The target is a signal transduction histidine kinase dimerisation/phosphoacceptor domain-containing protein from Candidatus Aeolococcaceae.

Target sequence: MAEPPFQDGGDAPGGSAHLRHLAHELRQPLVVAVGYVSMLEDGSFGELPAEVRTVLRTVAERLDAMNGIIDDFAEGGEPAL

Starting minibinder sequence: SENELVGALLTIILARAIDLRDFPRDKHREAVAAGDTLRARVMFFLYERAEDIIETTRAAMRAHEREVERERERAR

Predicted structure:
Amino acid sequence: MAEPPFQDGGDAPGGSAHLRHLAHELRQPLVVAVGYVSMLEDGSFGELPAEVRTVLRTVAERLDAMNGIIDDFAEGGEPAL
Amino acid sequence: SENELVGALLTIILARAIDLRDFPRDKHREAVAAGDTLRARVMFFLYERAEDIIETTRAAMRAHEREVERERERAR
């Protein structure tokens, strides 16, 4: 663990401060994955066959869905699973 | 409770990340068998990104379990 738990700052966080910290941690590998998928889709690693591009779209959609779930928990509580 | 919400979030994300990993892992296996180097590299790369998510989520679950245990010990 590199940082102590949140205790306060200039402004007191709301009752979801723990969830917001967790959301931040979970978003880090998601942002990396989204970034690589985006670079693969725009041709940064070369043009890709249609089959590979279809897989990339599916992966991008699943990453976006995970981000949505994290946002729901951090902002409004439980997702509608 | 907040501990229940944290546990629920971690459980859901872990399940979704495992599904995300398994999909390109199967595709990678197929690409290797076909000798399709480009497809194999891309599929393995996607597998690795899903593994990053799994690893982070499991580490957060372990940290959460330790925090819950510390709270129980403080309440004694």

Every structure and change in binding described here was computed by a model that judges predicted interfaces, and none was measured.

The first candidate changed the binder's F to Q at position 45, in helix 2, where the ring lay against target Y36 and L40. Predicted binding was much weaker. The model could not place the binder with confidence, which suggests that a polar amide is a poor substitute for a ring on this hydrophobic patch.

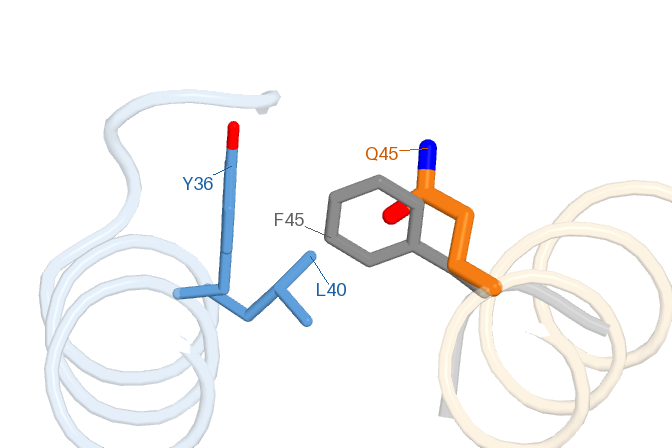
F to Q at position 45, overlaid on the earlier pose near Y36 and L40, with the old side chain gray, the new one orange and target residues blue. In every panel, a dashed line is a polar contact in that particular model; some don't hold up in repeat predictions, and the text doesn't count them.

In helix 1, the mutation V to N at position 6 replaced a contact with target L19 and L22. Predicted binding fell sharply, and no reliable pose emerged. Leucines offer asparagine no side-chain hydrogen bonds, so burying it there was probably costly.

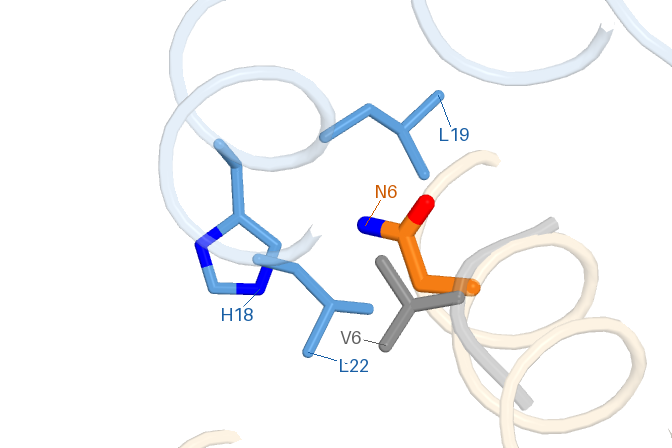
V to N at position 6, overlaid on the earlier pose beside target H18, L19 and L22.

Next came L to F at position 5, whose leucine rested on target L19 and F73. The candidate was predicted to bind far more weakly, and its placement was uncertain. The site may not accommodate a broad, rigid ring, even a hydrophobic one.

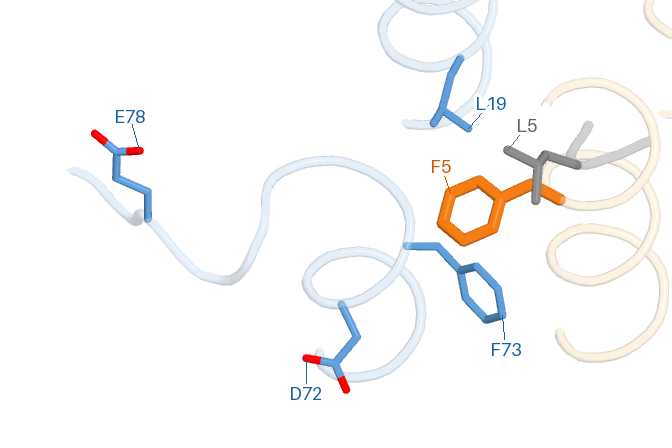
L to F at position 5, with target L19, D72, F73 and E78.

One candidate combined L to I at position 38, M to D at position 43 and D to E at position 52, all in helix 2. The old residues respectively met target L48, packed against V52 and V55, and grazed P29. Predicted binding was much weaker. Binder I38 had no consistent partner, D43 only brushed target V55, and E52 still grazed P29, while binder R49 lost its packing on target A33. A charge facing the valines is a plausible cause, although no mutation was tested separately.

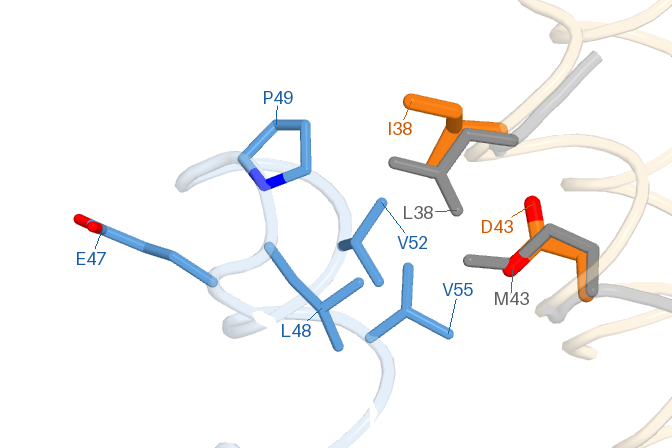
M to D at position 43 and L to I at position 38, with target E47, L48, P49, V52 and V55.

The mutation A to M at position 17 enlarged a helix 1 residue that only just reached target M66. The model predicted far weaker binding and gave no dependable pose. The alanine may occupy a space too tight for methionine.

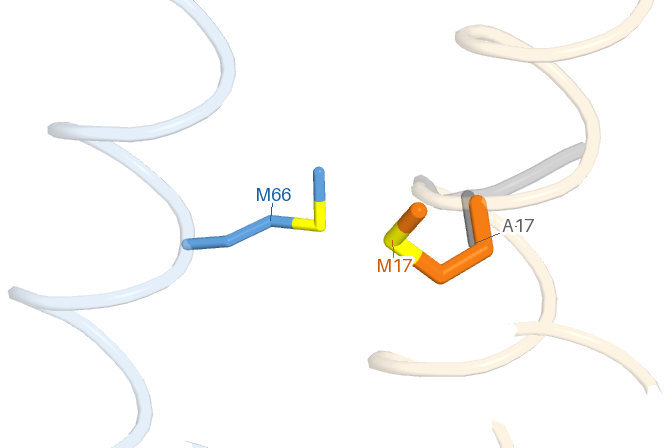
A to M at position 17, overlaid on the earlier pose near target M66.

With R to H at position 49, a candidate replaced an arginine that lay against target A33. Predicted binding dropped steeply, leaving the arrangement in doubt. A short, stiff ring may be unable to follow the surface as a long, flexible chain can.

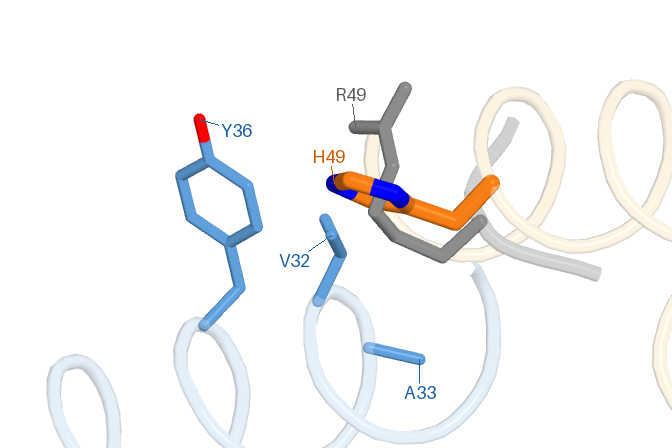
R to H at position 49, overlaid on the earlier pose beside target V32, A33 and Y36.

The next candidate carried E to I at position 2, L to D at position 20 and F to K at position 45. The glutamate had touched target H18, the leucine V59, R62, L63 and M66, and the phenylalanine Y36 and L40. Much weaker binding was predicted, with no trustworthy pose. Charges at two largely hydrophobic sites probably hurt, but their effects could not be separated from the change at position 2.

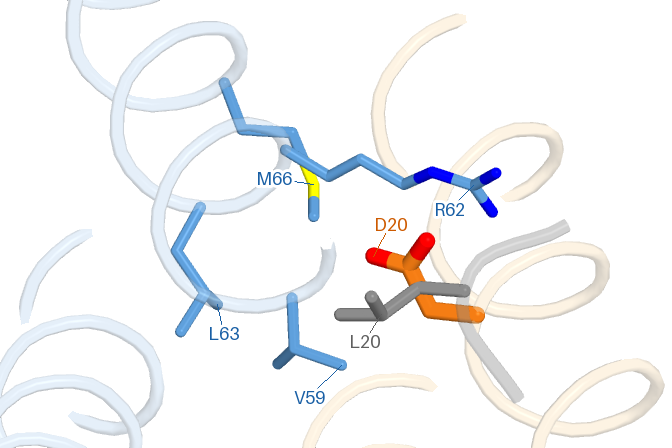
L to D at position 20, overlaid on the earlier pose among target V59, R62, L63 and M66.

Another candidate made the mutation L to R at position 5, again replacing the contact with target L19 and F73. Predicted binding was much stronger, and this became the incumbent. The arginine itself only skimmed F73. Elsewhere, binder R39 gained packing and a salt bridge with target E51, and binder H64 formed a hydrogen bond to target H18. Binder E2 and L9 lost their packing on target H18 and L22, respectively. The local contacts do not explain the gain, though a flexible, water-compatible side chain may have let the binder settle differently, as leucine and phenylalanine did not.

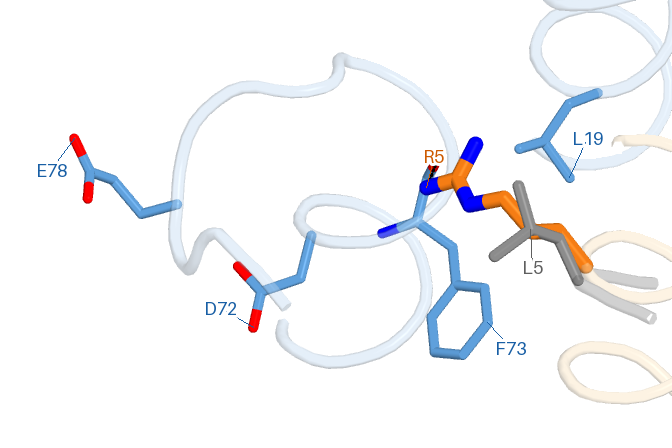
L to R at position 5, with target L19, D72, F73 and E78.

On this new background, L to A at position 46 shortened a helix 2 residue that packed against target L56 and V59. Predicted binding was far weaker, and the model was unsure of the pose. Alanine probably left a hollow where a larger hydrophobic group had fitted.

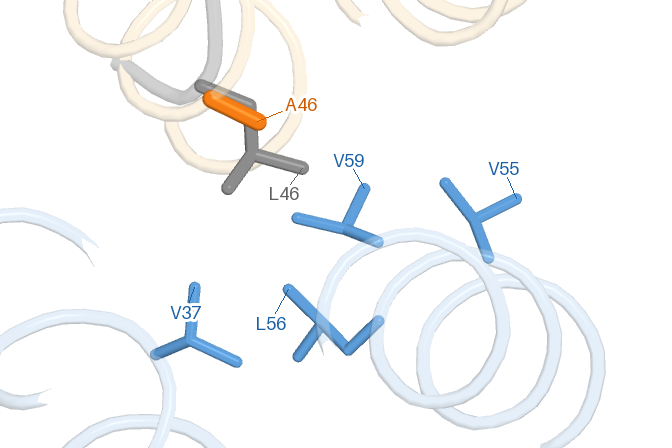
L to A at position 46, with target V37, V55, L56 and V59.

Valine was then introduced three times, as R to V at position 5, L to V at position 20 and T to V at position 56. Before, the arginine had skimmed target F73, the leucine had met V59, R62 and L63, and the threonine had rested on P29. The candidate's predicted binding was much weaker. The binder adopted a different pose, with V5 on the target's own F45, V20 on target P29 and L30, and V56 on target T58 and V59. The mutations together apparently disfavored the original fit, and new hydrophobic contacts did not compensate.

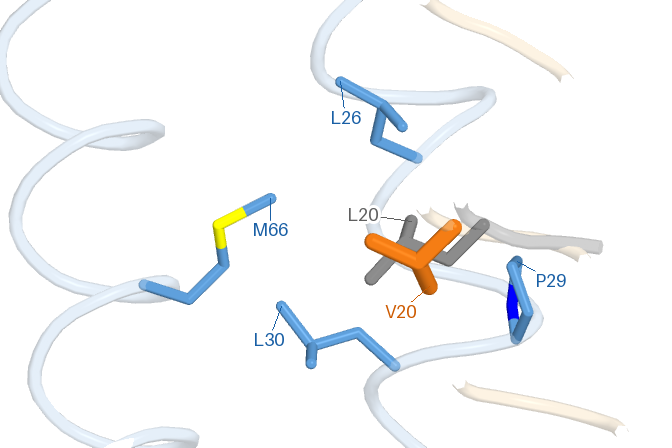
L to V at position 20, with the old binder overlaid on the new pose near target L26, P29, L30 and M66.

Helix 1 next received L to F at position 9, I to Y at position 13 and F to L at position 23. Binder L9 had touched target L26, I70 and F73, I13 had touched M66, I69 and I70, and F23 had covered V55, T58, V59 and R62. Predicted binding was stronger, and all three mutations passed into the new incumbent. F9 added target L19 and I69 to the old contacts, Y13 lay on L26, M66 and I70, and L23 kept V55 and T58. Binder D19 gained a backbone hydrogen bond with target R62, while binder V6, L10 and L46 lost packing on target L22, L26 and V59, respectively. The rings may have filled this broad hydrophobic surface better, but the credit belongs to the set.

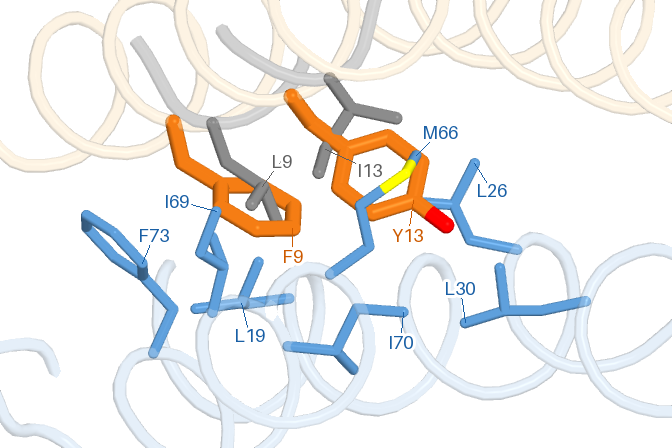
L to F at position 9 and I to Y at position 13, with target L19, L26, L30, M66, I69, I70 and F73.

The mutation L to I at position 46 reshaped a side chain that now rested on target L56. Predicted binding was essentially unchanged, so the incumbent stayed. Isoleucine reached target L40 and V59 as well as L56, and binder R49 regained target A33, but binder F45 lost target L40. Taken with the alanine result, this suggests that hydrophobic bulk mattered more here than exact branching.

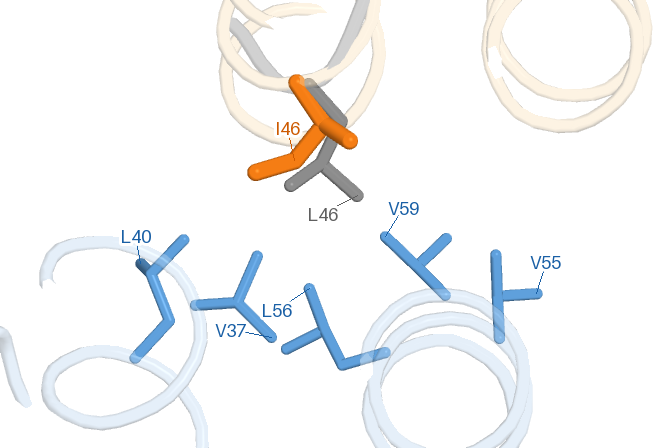
L to I at position 46, with target V37, L40, V55, L56 and V59.

A further candidate joined L to W at position 23, L to I at position 46 and I to F at position 53. The old residues sat respectively on target V55 and T58, on L56, and on P29 and L30. Predicted binding weakened greatly, and no confident arrangement was found. Since I46 alone had been tolerated, crowding by one or both new aromatic side chains was the likelier cause.

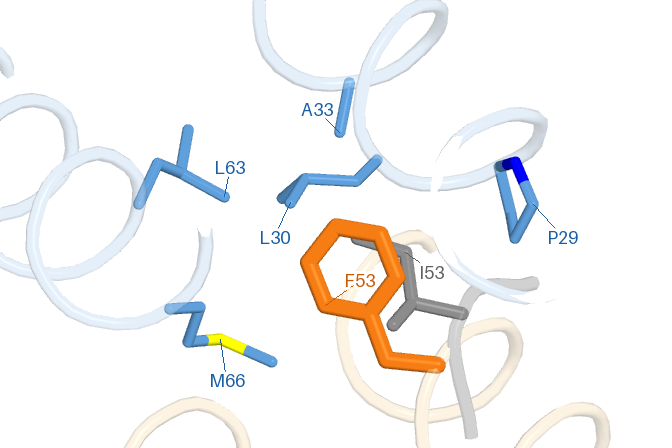
I to F at position 53, with target P29, L30, A33, L63 and M66.

Then came E to D at position 2, F to Q at position 9 and R to K at position 49. The glutamate had grazed target S16, the ring had spanned L19, L26, I69, I70 and F73, and the arginine had brushed V32, A33 and Y36. Predicted binding stayed about level, and the incumbent was kept. Binder D2 had no stable contact, Q9 held only target F73, and K49 brushed V32 and A33. Binder V6, L10 and Y13 picked up target L19, F73 and I69, respectively, while binder R16, L20 and F45 lost target I69, M66 and L40. Neighbors may have covered for the missing ring, which evidently was dispensable in this combination.

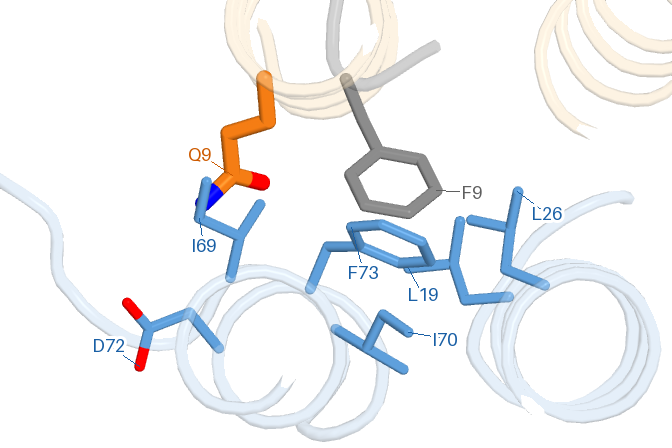
F to Q at position 9, with target L19, L26, I69, I70, D72 and F73.

The mutation E to L at position 2 altered the residue that grazed target S16. It made little difference to predicted binding and was not kept. Leucine packed against target G15 and L19, but contacts at the tip of the binder's helix seemed to count for little.

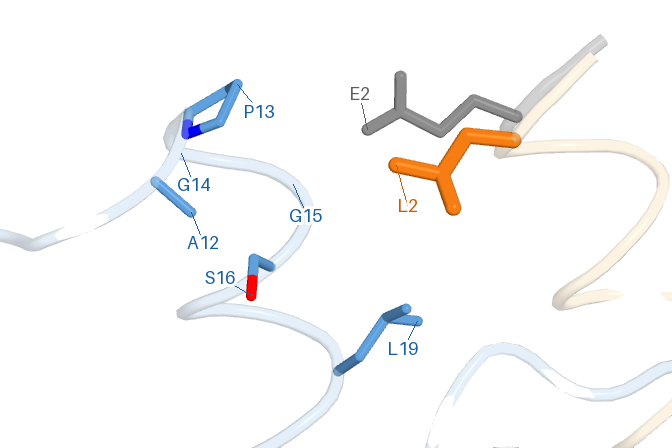
E to L at position 2, with target A12, P13, G14, G15, S16 and L19.

Another candidate combined Y to F at position 13, A to K at position 17 and L to Q at position 23. The tyrosine had met target L26, M66 and I70, the alanine had just reached M66, and the leucine had lain on V55 and T58. Binding was predicted to be much weaker, with the pose unresolved. Lysine may have crowded position 17, as methionine seemed to, although the lost hydroxyl or the polar Q23 could also have contributed.

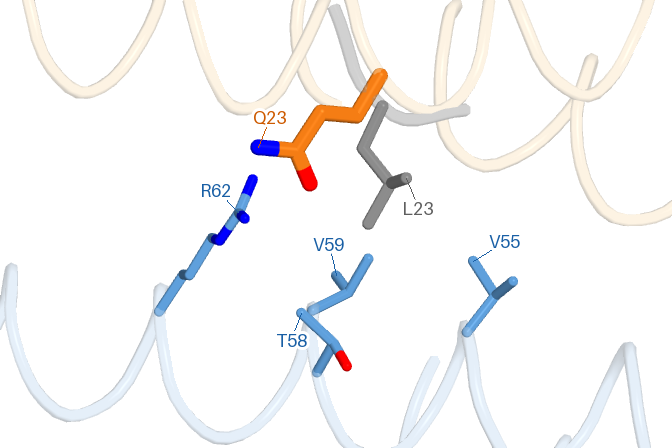
L to Q at position 23, overlaid on the earlier pose near target V55, T58, V59 and R62.

In helix 2, D to Y at position 52 replaced a residue in glancing contact with target P29. Predicted binding hardly moved, and the incumbent remained. The ring packed on P29, but binder T56 lost target L26, so one contact may simply have offset another.

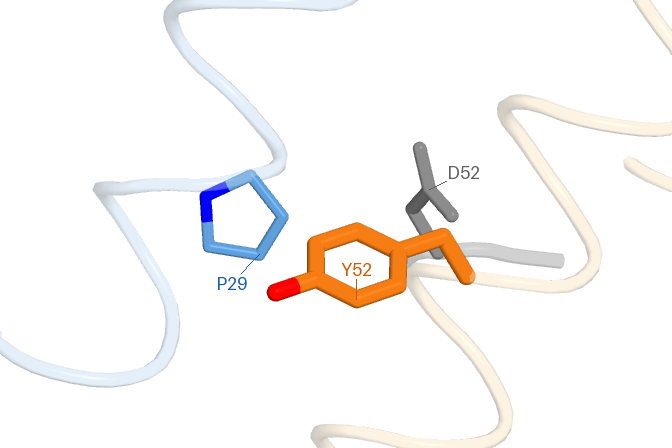
D to Y at position 52, with target P29.

Helix 1 was also given Y to H at position 13, L to P at position 20 and K to V at position 27. The tyrosine had packed on target L26, M66 and I70, the leucine on V59, L63 and M66, and the lysine on V55. Predicted binding was far weaker, and the binder could not be placed reliably. Proline, which disrupts helical hydrogen bonding, was the obvious suspect, though it was never tested alone.

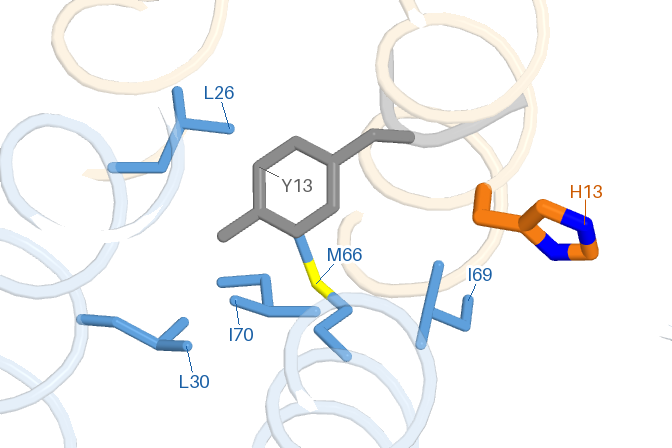
Y to H at position 13, overlaid on the earlier pose beside target L26, L30, M66, I69 and I70.

The best design overall carried L to R at position 5, L to F at position 9, I to Y at position 13 and F to L at position 23. Its interface was confidently modelled, and its predicted binding was much stronger than that of the starting design.

Final sequence: SENERVGAFLTIYLARAIDLRDLPRDKHREAVAAGDTLRARVMFFLYERAEDIIETTRAAMRAHEREVERERERAR

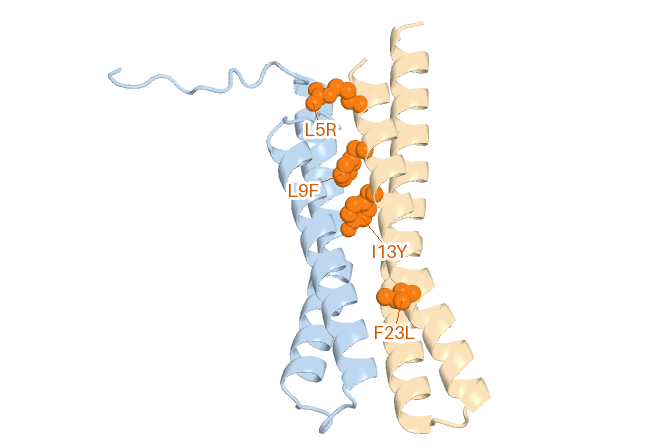
The final complex, with the target pale blue, the binder pale orange and the side chains that differ from the start as orange spheres.

The predictions favor two helices presenting mostly hydrophobic side chains to this target. On binder helix 1, F9 and Y13 cover the surface around target L26 and I70, L20 meets target V59, L63 and M66, and L23 meets target V55 and T58. That combination was favored, although the ring at position 9 was not essential. On binder helix 2, the predictions support an aromatic residue at position 45 against target Y36 and L40, and leucine or isoleucine at position 46 against target L56. They also support keeping binder M43 on target V52 and V55, and binder I53 on target P29 and L30, though these were changed only alongside other residues.

Around this core, the predictions favor arginine at binder position 5, valine over asparagine at 6, a small residue at 17 and a long, flexible one at 49. Binder R39 supplies a modelled salt bridge to target E51, while added packing at binder positions 2 and 52 brought no predicted gain. They argue against phenylalanine at position 5, glutamine at 45 and alanine at 46. On the less direct evidence of combined mutations, they also discourage charges at 20, 43 and 45, proline within helix 1, and enlarging positions 23 and 53 together.